# Shaping a nanobody against shikimate kinase

Our target is shikimate kinase from a Rhizobiaceae bacterium, an enzyme of the pathway that leads to aromatic amino acids. The site we are looking at is built mostly from helices and loops, with acidic, basic and hydrophobic side chains close together.

Here is the target: MTTSDTTVTGAAAQLRELLGSRVIVFVGLMGAGKTAIGRRVATVTGLPFADSDQEIEKASRMSVAELFDAYGETEFRSLEQRVISRLLQERPGVISTGGGAFMNGDTRAAILEAGVSVWLKADIDTLMTRVMKKQTRPLLKTGNPREIMENLMKARYPVYATANVTVNTRDDRREVIADEVMAALVAHLSEKNA

And here is our starting binder, a nanobody: QVQLVESGGGLVQAGGSLRLSCAASGFDFSVWRMEWYRQAPGKEREGVAWITTNGHGTRYADSVKGRFTISRDNAKNTVYLQMNSLKPEDTAVYYCNVKYAYGRDEIVSYWGQGTQVTVSA

Predicted structure:
Amino acid sequence: MTTSDTTVTGAAAQLRELLGSRVIVFVGLMGAGKTAIGRRVATVTGLPFADSDQEIEKASRMSVAELFDAYGETEFRSLEQRVISRLLQERPGVISTGGGAFMNGDTRAAILEAGVSVWLKADIDTLMTRVMKKQTRPLLKTGNPREIMENLMKARYPVYATANVTVNTRDDRREVIADEVMAALVAHLSEKNA
Amino acid sequence: QVQLVESGGGLVQAGGSLRLSCAASGFDFSVWRMEWYRQAPGKEREGVAWITTNGHGTRYADSVKGRFTISRDNAKNTVYLQMNSLKPEDTAVYYCNVKYAYGRDEIVSYWGQGTQVTVSA
């Protein structure tokens, strides 16, 4: 029976060949779907997957919120940089990063050097819908949630735009978005290797 | 509307004391990490002191340890910086900063307008 092995074989196989030893790195704001889409791409391509926030939490035995409260942003970003640097050295793979990781210049330089970065770009309404469903640390504690998100977009989108590839995400099936990511990566890597 | 208003700055002689306050409104103060920063003329803004959300953890820059004490009163939505044994080197604009780690990967912050502290020899 061959039906399960033919649906994504061409694009996934081509991506694996073109990728070489690089790591696919998902960047973008909270609510963009970095972990969900990244995990799907990793599954389809047969590459290992890591979520940098989960790796940080595993290494420290603390949640991101607890780390931030105890040590502050500067120390958290330093730990984040070290974790991402380690993940970038672990064979070909796929990683998803926290929304602030790409803003750190050293972290961004490491990603651009050792990886192929994918910005999952979404509009404000898509981001707000997904973010407002989270209950762990709700954005409602921040005064004006939409204004906060708009300010993050204004500050961060110019930096995310320096990623190798941009894919617009929206309210669609994860399979569709993941296919678009793989097609964009293949197109990008084919031009670079020419 | 989110607001942070610093007060308590002024002119003081070396060896004196000042107490800065930062009054917060427009958000749930009790879940935000509070920090004090300062910026001297011609220098970059630097962290001075910070306090955890529950008030039990505090840390200080080496230059102010033993002289400055940060505290918070969550019932009054206010953070304080008690500054003792002041030196001319402490002359700066002092800023309140609040930070909240939203979700697993985002940090949101607000800044106050600052209050001037001048320490004369």
């Amino acid at each position: 029976m061959t039906t399960s092995d033919t649906t994504v074989t061409g694009a996934a196989a081509q991506l694996r060949e073109l990728l070489g030893s690089r790591v696919i790195v998902f960047v973008g704001l909270m609510g963009a779907g970095k972990t969900a889409i990244g995990r799907r791409v990793a599954t389809v391509t047969g590459l290992p997957f890591a979520d940098s926030d989960q790796e940080i939490e595993k290494a420290s035995r603390m949640s991101v919120a607890e780390l931030f409260d105890a040590y502050g942003e500067t120390e958290f970003r330093s730990l984040e940089q070290r974790v991402i640097s380690r993940l970038l050295q672990e064979r070909p793979g796929v990683i998803s990063t926290g929304g602030g990781a790409f803003m750190n210049g050293d972290t961004r330089a490491a990603i651009l050097e050792a990886g192929v970065s994918v910005w999952l770009k979404a509009d404000i309404d898509t981001l707000m819908t997904r973010v407002m469903k989270k209950q762990t640390r709700p954005l409602l504690k921040t005064g004006n949630p939409r204004e906060i998100m708009e300010n993050l977009m204004k500050a961060r989108y110019p930096v995310y735009a320096t990623a190798n590839v941009t894919v617009n995400t929206r309210d669609d099936r994860r399979e569709v978005i993941a296919d678009e990511v793989m097609a964009a990566l293949v197109a990008h890597l084919s031009e670079k290797n020419a | 509307q989110v607001q942070l208003v610093e007060s308590g700055g002024g002119l003081v002689q070396a060896g004196g004391s000042l107490r800065l306050s930062c009054a917060a409104s427009g958000f749930d103060f009790s879940v935000w990490r509070m920090e004090w920063y300062r910026q001297a003329p011609g220098k970059e803004r630097e962290g001075v002191a910070w306090i955890t959300t529950n008030g039990h953890g505090t840390r200080y820059a080496d230059s102010v340890k033993g002289r400055f004490t940060i505290s918070r009163d969550n019932a009054k939505n206010t953070v304080y910086l008690q500054m003792n044994s002041l030196k001319p080197e402490d002359t700066a604009v002092y800023y309140c900063n609040v930070k909240y780690a939203y979700g697993r990967d985002e940090i949101v912050s607000y800044w106050g307008q600052g209050t001037q502290v001048t320490v004369s020899a």

Numbering runs sequentially along each chain, without an antibody scheme. Every structure and outcome here is computed, so take them as plausible predictions that no measurement has verified. At each step we make substitutions in the best binder so far, which we call the baseline.

## The CDR3 loop

We begin with Ile107→Tyr. With it in place, the binder is predicted to underperform the baseline. Both side chains lie against the target's Phe68 and Glu73, and tyrosine adds a hydrogen bond to Glu73. But the binder's Trp32 loses target Lys141 and Thr142, and its Tyr100 loses target Arg137. Those losses may outweigh the new bond, and we keep isoleucine.

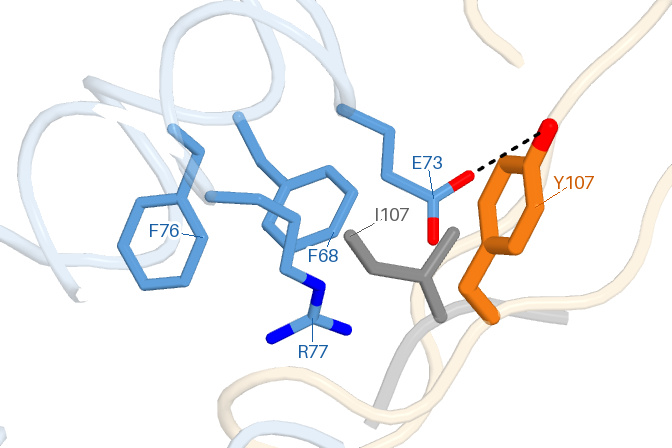
Ile107→Tyr, with the old side chain in gray, the new one in orange, and target Phe68, Glu73, Phe76 and Arg77 in blue. Throughout, dashed lines are the polar contacts of just the one model drawn; the description keeps to bonds found in a majority of the models.

Under Tyr102→Ile, the interface is expected to become stronger. Tyrosine hydrogen-bonds to the backbone of target Val131 and rests against that residue, Arg137, Pro138 and Leu139. Isoleucine keeps only Leu139 and picks up target Met30. A compact, branched hydrocarbon plausibly suits these greasy neighbours better than a long ring with a polar tip. This becomes our baseline.

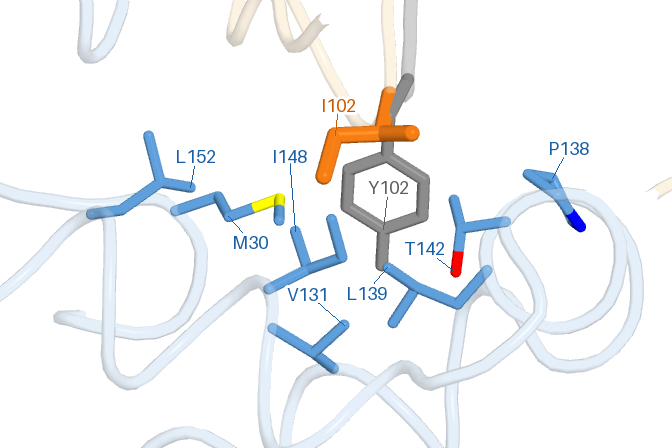
Tyr102→Ile among target residues including Met30, Val131, Pro138 and Leu139.

Next come Ala101→Leu, Gly103→Leu, Arg104→Leu and Ile107→Arg together. The modelled interaction loses a great deal of strength against the baseline, and the binder cannot be placed reliably. In the baseline, its Arg104 forms salt bridges with target Asp51 and Asp53 and a hydrogen bond with Thr35, which a leucine side chain cannot do. That may contribute, but we cannot single out a cause, and we drop the set.

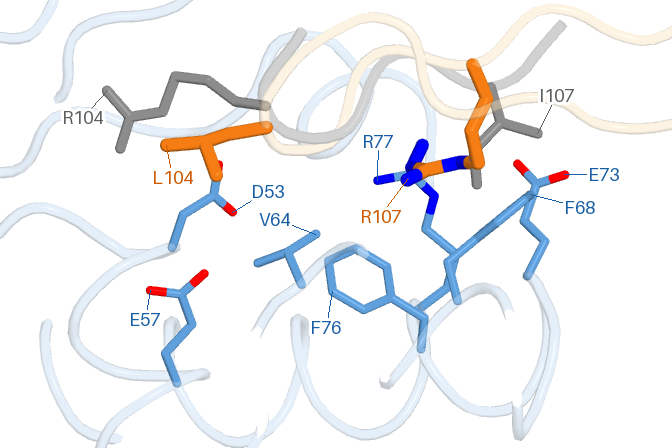
Ile107→Arg and Arg104→Leu, with target residues including Asp53, Glu57, Phe68 and Glu73.

## CDR2 and CDR3

Carrying Thr53→Gln, the binder is greatly impaired in predicted binding. Threonine sits against target Asp69 and hydrogen-bonds to it through both backbone and side chain. We have no dependable structure for the variant, but glutamine is probably too long to reproduce this close arrangement. The baseline stands.

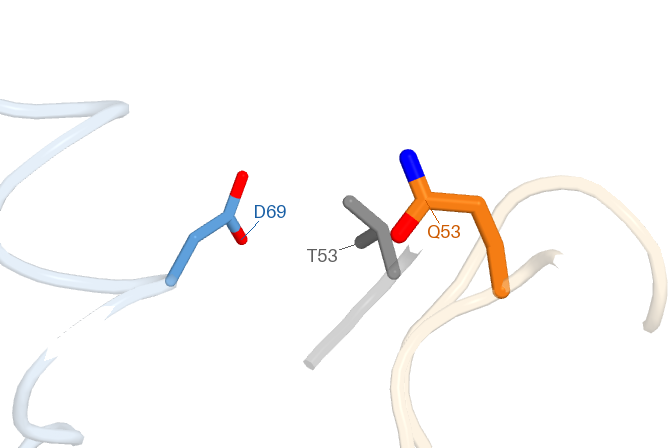
Thr53→Gln beside the target's Asp69.

Now we assess Arg104→His, Asp105→Glu, Glu106→Asp and Tyr110→Phe, and computed binding is weaker than the baseline's. Histidine gives up the salt bridges to target Asp51 and Asp53. The binder's Glu105 pairs with target Lys34 instead of Arg77, and loses hydrogen bonds to the backbone of target Gly99 and Gly100. Its Asp106 keeps the bridge to target Arg156, while its Phe110 lacks the hydroxyl that bonded to target Thr142. Any of the losses could matter, and we keep none of these substitutions.

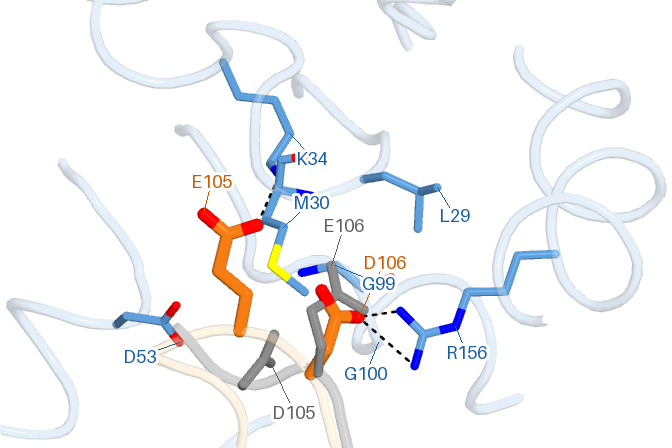
Asp105→Glu and Glu106→Asp, with target residues including Met30, Lys34, Asp53 and Arg156.

So, Ile107→Tyr again, now versus a baseline containing Ile102: the variant is predicted to bind more weakly. Where isoleucine touches target Phe68 and Glu73, the ring keeps only Phe68, and the binder's Asp28 and Val31 lose contacts with target Lys141. Once more the cost may lie over in CDR1. Isoleucine stays.

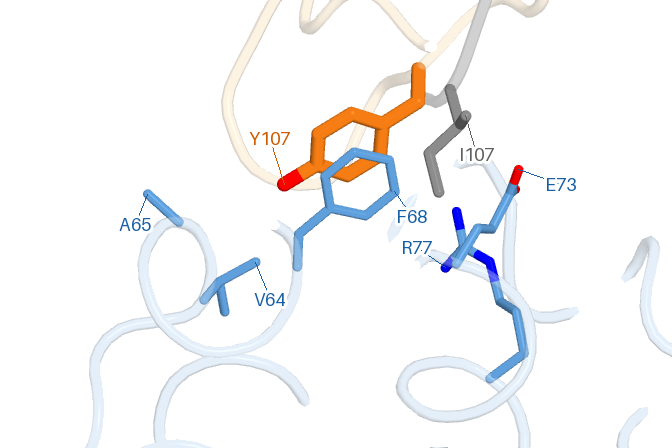
Ile107→Tyr with target Val64, Ala65, Phe68, Glu73 and Arg77.

With Thr52→Gly, Asp105→Gln, Val108→Ile and Tyr110→Val in place, the binder is expected to fall far below the baseline. No trustworthy arrangement emerges, so we can only say what is at stake. The binder's Thr52 normally touches target Asp69, its Asp105 pairs with target Arg77, and its Val108 and Tyr110 lean on target Ile148. We cannot divide the blame, and the baseline is unchanged.

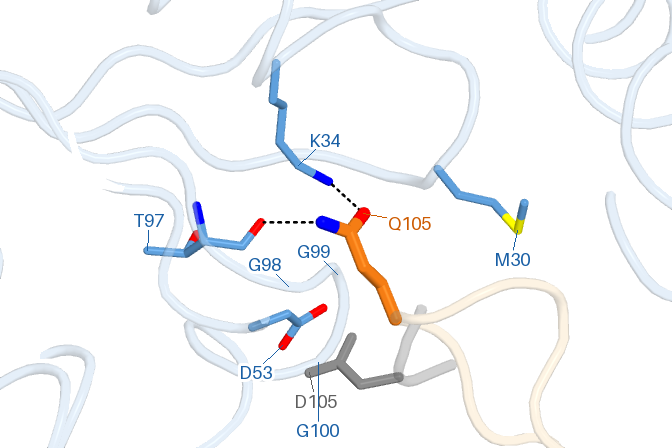
Asp105→Gln with target residues including Lys34, Asp53, Gly98, Gly99 and Gly100.

## CDR1 and the target's Lys141

Under Asp28→Tyr, the modelled interface becomes neither appreciably stronger nor weaker. The salt bridge to target Lys141 disappears, while close contact and the hydrogen bond between the backbones remain. That suggests the charge pair adds little, or that the ring compensates for it. We stay with aspartate.

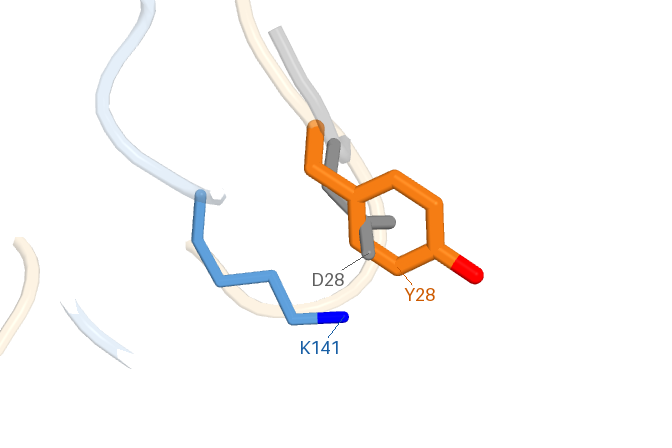
Asp28→Tyr beside the target's Lys141.

The interaction made by the Gly26→Ser variant is predicted to lose strength. Glycine only grazes target Gly143, and serine finds no lasting partner. Although the binder's Gln1 gains a hydrogen bond to target Glu147, its Asp28, Trp32 and Tyr110 lose theirs to the backbone of target Lys141 and Thr142. Perhaps glycine permits a loop shape that serine disfavors. We keep glycine.

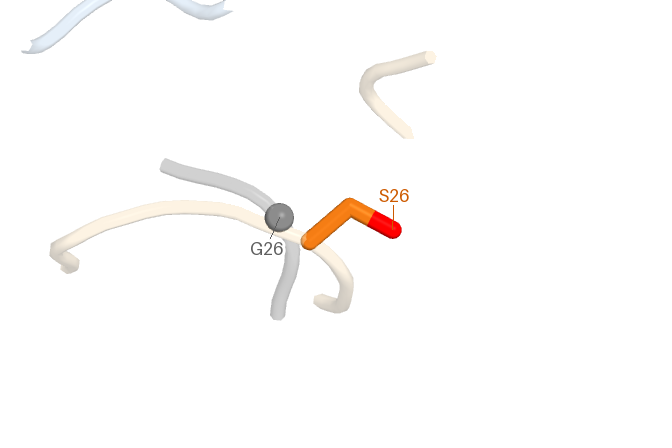
Gly26→Ser, with no target residue near enough to be drawn.

Carrying Val31→Ile, the binder is impaired in computed binding relative to the baseline. Either residue touches target Lys141, but with isoleucine, the binder's Asp28 loses its whole grip on that lysine, backbone bond included. The extra bulk may displace its neighbour, and valine stays.

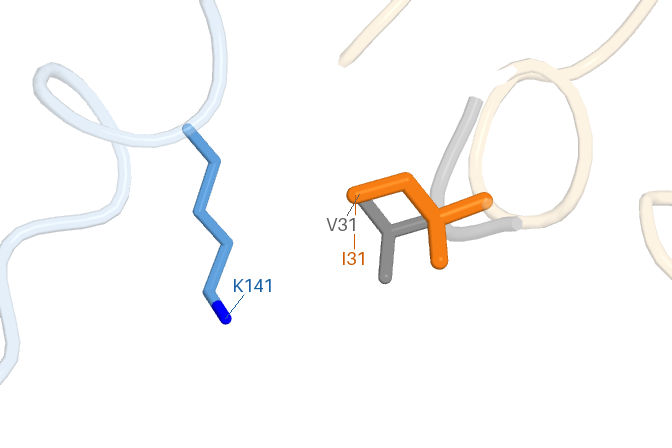
Val31→Ile next to the target's Lys141.

## Along CDR3, with CDR2 alongside

Our next step combines Thr53→Ser, Gly103→Asp, Asp105→Ser and Ile107→Tyr, and predicted binding is stronger than the baseline's. The binder's Ser53 preserves the hydrogen bonds to target Asp69. Its Asp103, where glycine made only glancing contact, meets target Met30 and forms a salt bridge with Arg137. At binder position 105, aspartate paired with target Arg77 but sat near the like charges of Asp53 and Glu80. Serine gives up that salt bridge, keeps a backbone bond to Arg77, and hydrogen-bonds to Asp53.

The binder's Tyr107 touches target Phe68, its Ile102 gains a backbone bond with target Leu139, and its Asp28 lets go of target Lys141. Better charge matching is a reasonable explanation, though no single substitution can take the credit. All four enter the baseline, including the tyrosine that fared worse alone.

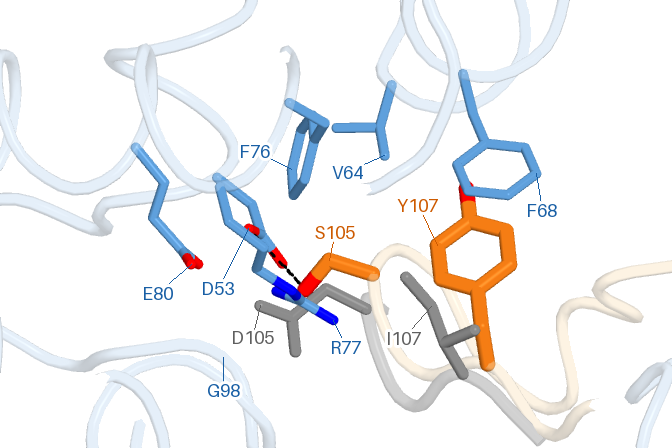
Asp105→Ser and Ile107→Tyr, with target residues including Asp53, Phe68, Phe76, Arg77 and Glu80.

So, Tyr100→Val, Ala101→Leu, Ile102→Tyr and Tyr110→Ser versus this new baseline: the variant is expected to bind more weakly. Leucine reaches target Val64, Ala65 and Phe68, but binder positions 100 and 102 lose their hydrogen bonds to the backbone of target Pro138 and Leu139. The binder's Ser110 finds no stable contact, and its Asp103 loses the bridge to target Arg137. Added hydrophobic contact apparently does not repay these losses, so we discard the set.

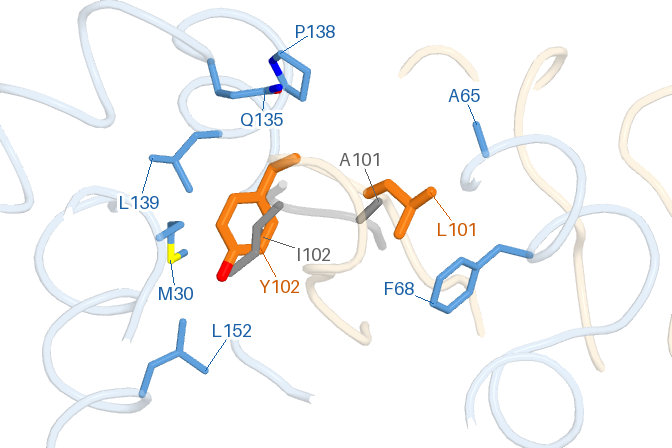
Ile102→Tyr and Ala101→Leu, with target residues including Met30, Ala65, Phe68 and Leu139.

With Tyr100→Phe in place, the binder is predicted to underperform the baseline. Only a hydroxyl is removed. The ring still rests on target Thr142, but the hydrogen bond to the backbone of Pro138 goes, as does the backbone bond between binder Ile102 and target Leu139. The hydroxyl seems to help align this stretch of CDR3, and we retain it.

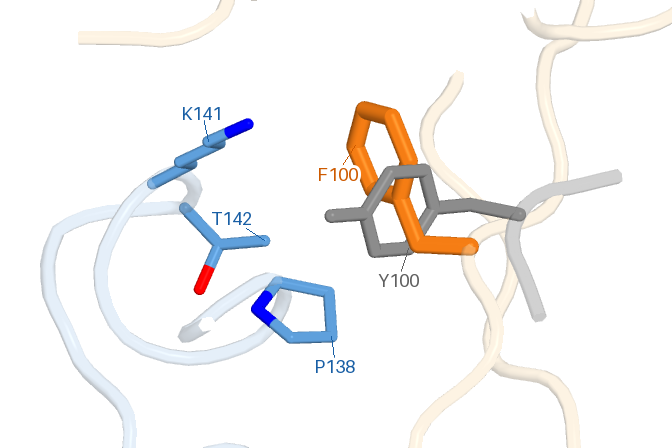
Tyr100→Phe with target Pro138, Lys141 and Thr142.

Under Ala101→Ile, the computed interface stays about as strong as before. Alanine just brushes target Pro138, whereas isoleucine reaches Phe68. Meanwhile the binder's Lys99 loses that same phenylalanine, and its Arg104 switches acidic partners. This looks like an even trade, and alanine stays.

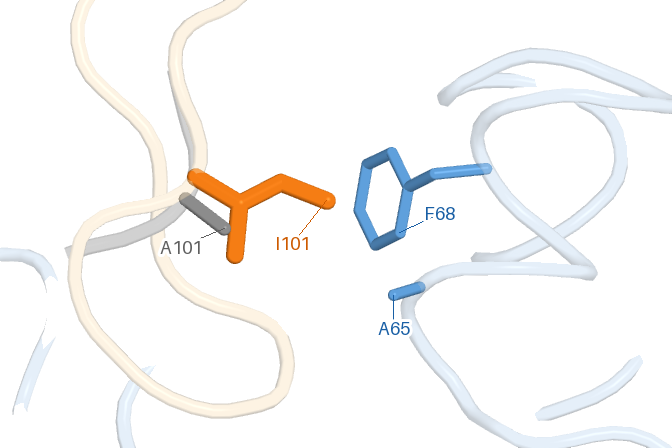
Ala101→Ile with target Ala65 and Phe68.

## Around the target's Gly99 and Arg156

Now take Trp50→Phe, Asp103→Phe, Arg104→Tyr and Glu106→Asp. The modelled interaction loses much of its strength against the baseline. The binder's Phe50 hardly reaches the target. Rings at its positions 103 and 104 remove salt bridges to target Arg137 and Glu57, although tyrosine still hydrogen-bonds to the latter. Its Asp106 holds target Arg156 and adds bonds to the target's backbone, while its Ile102 loses the bond to target Leu139. The missing charge pairs are plausible culprits, and nothing carries forward.

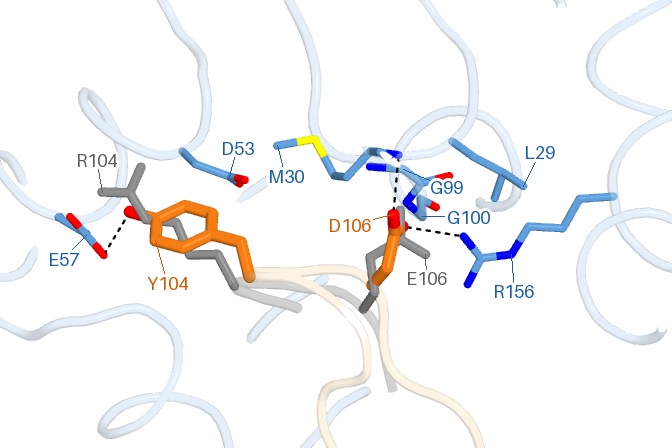
Glu106→Asp and Arg104→Tyr, with target residues including Asp53, Glu57, Gly99 and Arg156.

Carrying Glu106→Asp alone, the binder is improved in predicted binding. The shorter acid keeps the salt bridge to target Arg156 and still touches Gly99, though it no longer hydrogen-bonds there. The binder's Arg104 moves from target Glu57 and Val64 into salt bridges with Asp51 and Asp53, and its Val108 gains target Leu152. Shortening the side chain may let the loop settle better. We adopt it, and infer that the previous step's loss involves the other substitutions, alone or in combination with this one.

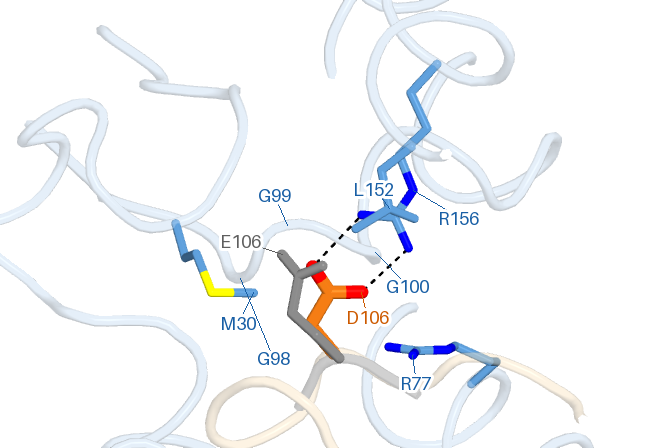
Glu106→Asp with target residues including Met30, Gly99, Leu152 and Arg156.

At the same position we assess Asp106→Leu, and computed binding is far weaker than the baseline's. Leucine lies against target Met30 and Gly99 but cannot pair with Arg156, and the binder's Arg104 also loses its bridge to target Asp53. Since leucine branches much as aspartate does, the missing charge is the likely cause. Aspartate stays.

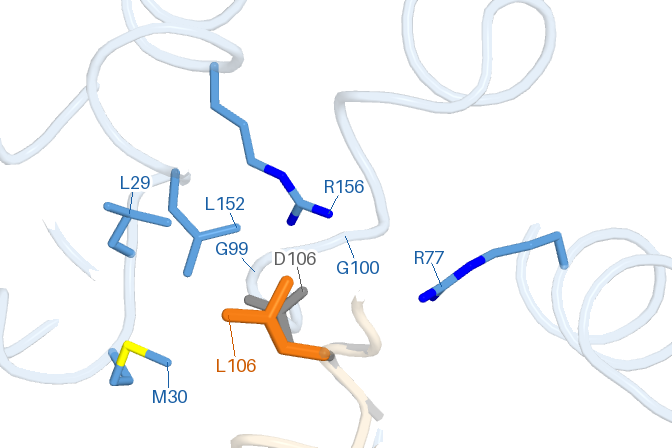
Asp106→Leu with target residues including Met30, Gly99, Leu152 and Arg156.

## The whole interface

The best design carries Thr53→Ser, Tyr102→Ile, Gly103→Asp, Asp105→Ser, Glu106→Asp and Ile107→Tyr. It is predicted to bind far better than the starting nanobody, with a confidently modelled interface.

Here is its sequence: QVQLVESGGGLVQAGGSLRLSCAASGFDFSVWRMEWYRQAPGKEREGVAWITSNGHGTRYADSVKGRFTISRDNAKNTVYLQMNSLKPEDTAVYYCNVKYAIDRSDYVSYWGQGTQVTVSA

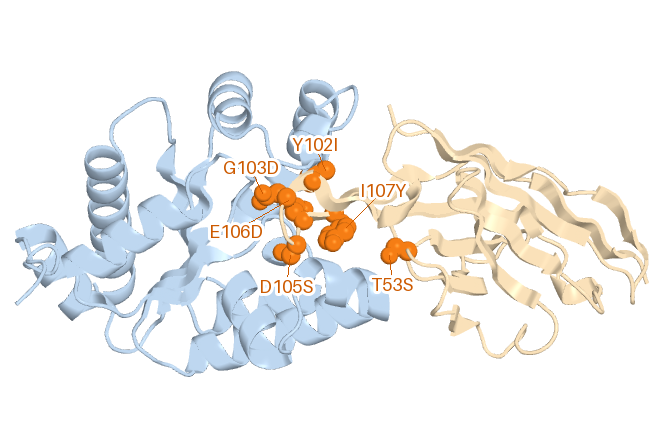
The final complex, with the target in pale blue, the binder in pale orange, and side chains that differ from the start as orange spheres.

So what does this target want? The predictions favor an interface carried mainly by CDR3. Single substitutions give us the clearest lessons: an acid at binder position 106, preferably aspartate, facing target Arg156; a compact hydrophobic residue such as isoleucine at 102, against target Met30 and Leu139; and tyrosine at 100, with its hydroxyl reaching the backbone of target Pro138.

With less certainty, because the evidence comes from combinations, they favor aspartate at 103 for target Arg137, arginine at 104 for target Asp51 and Asp53, and a small, neutral, polar residue at 105. In CDR2, a short hydroxyl-bearing side chain at 53 suits target Asp69.

They disfavor glutamine at binder position 53, removing the hydroxyl at 100 or the charge at 106, and enlarging the binder's Gly26 or Val31. Extra bulk at 28 or 101 brings no clear gain, and tyrosine at 107 has no demonstrated benefit of its own. Across this site, the favored designs match the target's charges while preserving CDR3's hydrogen bonds to the backbone of target Pro138 and Leu139.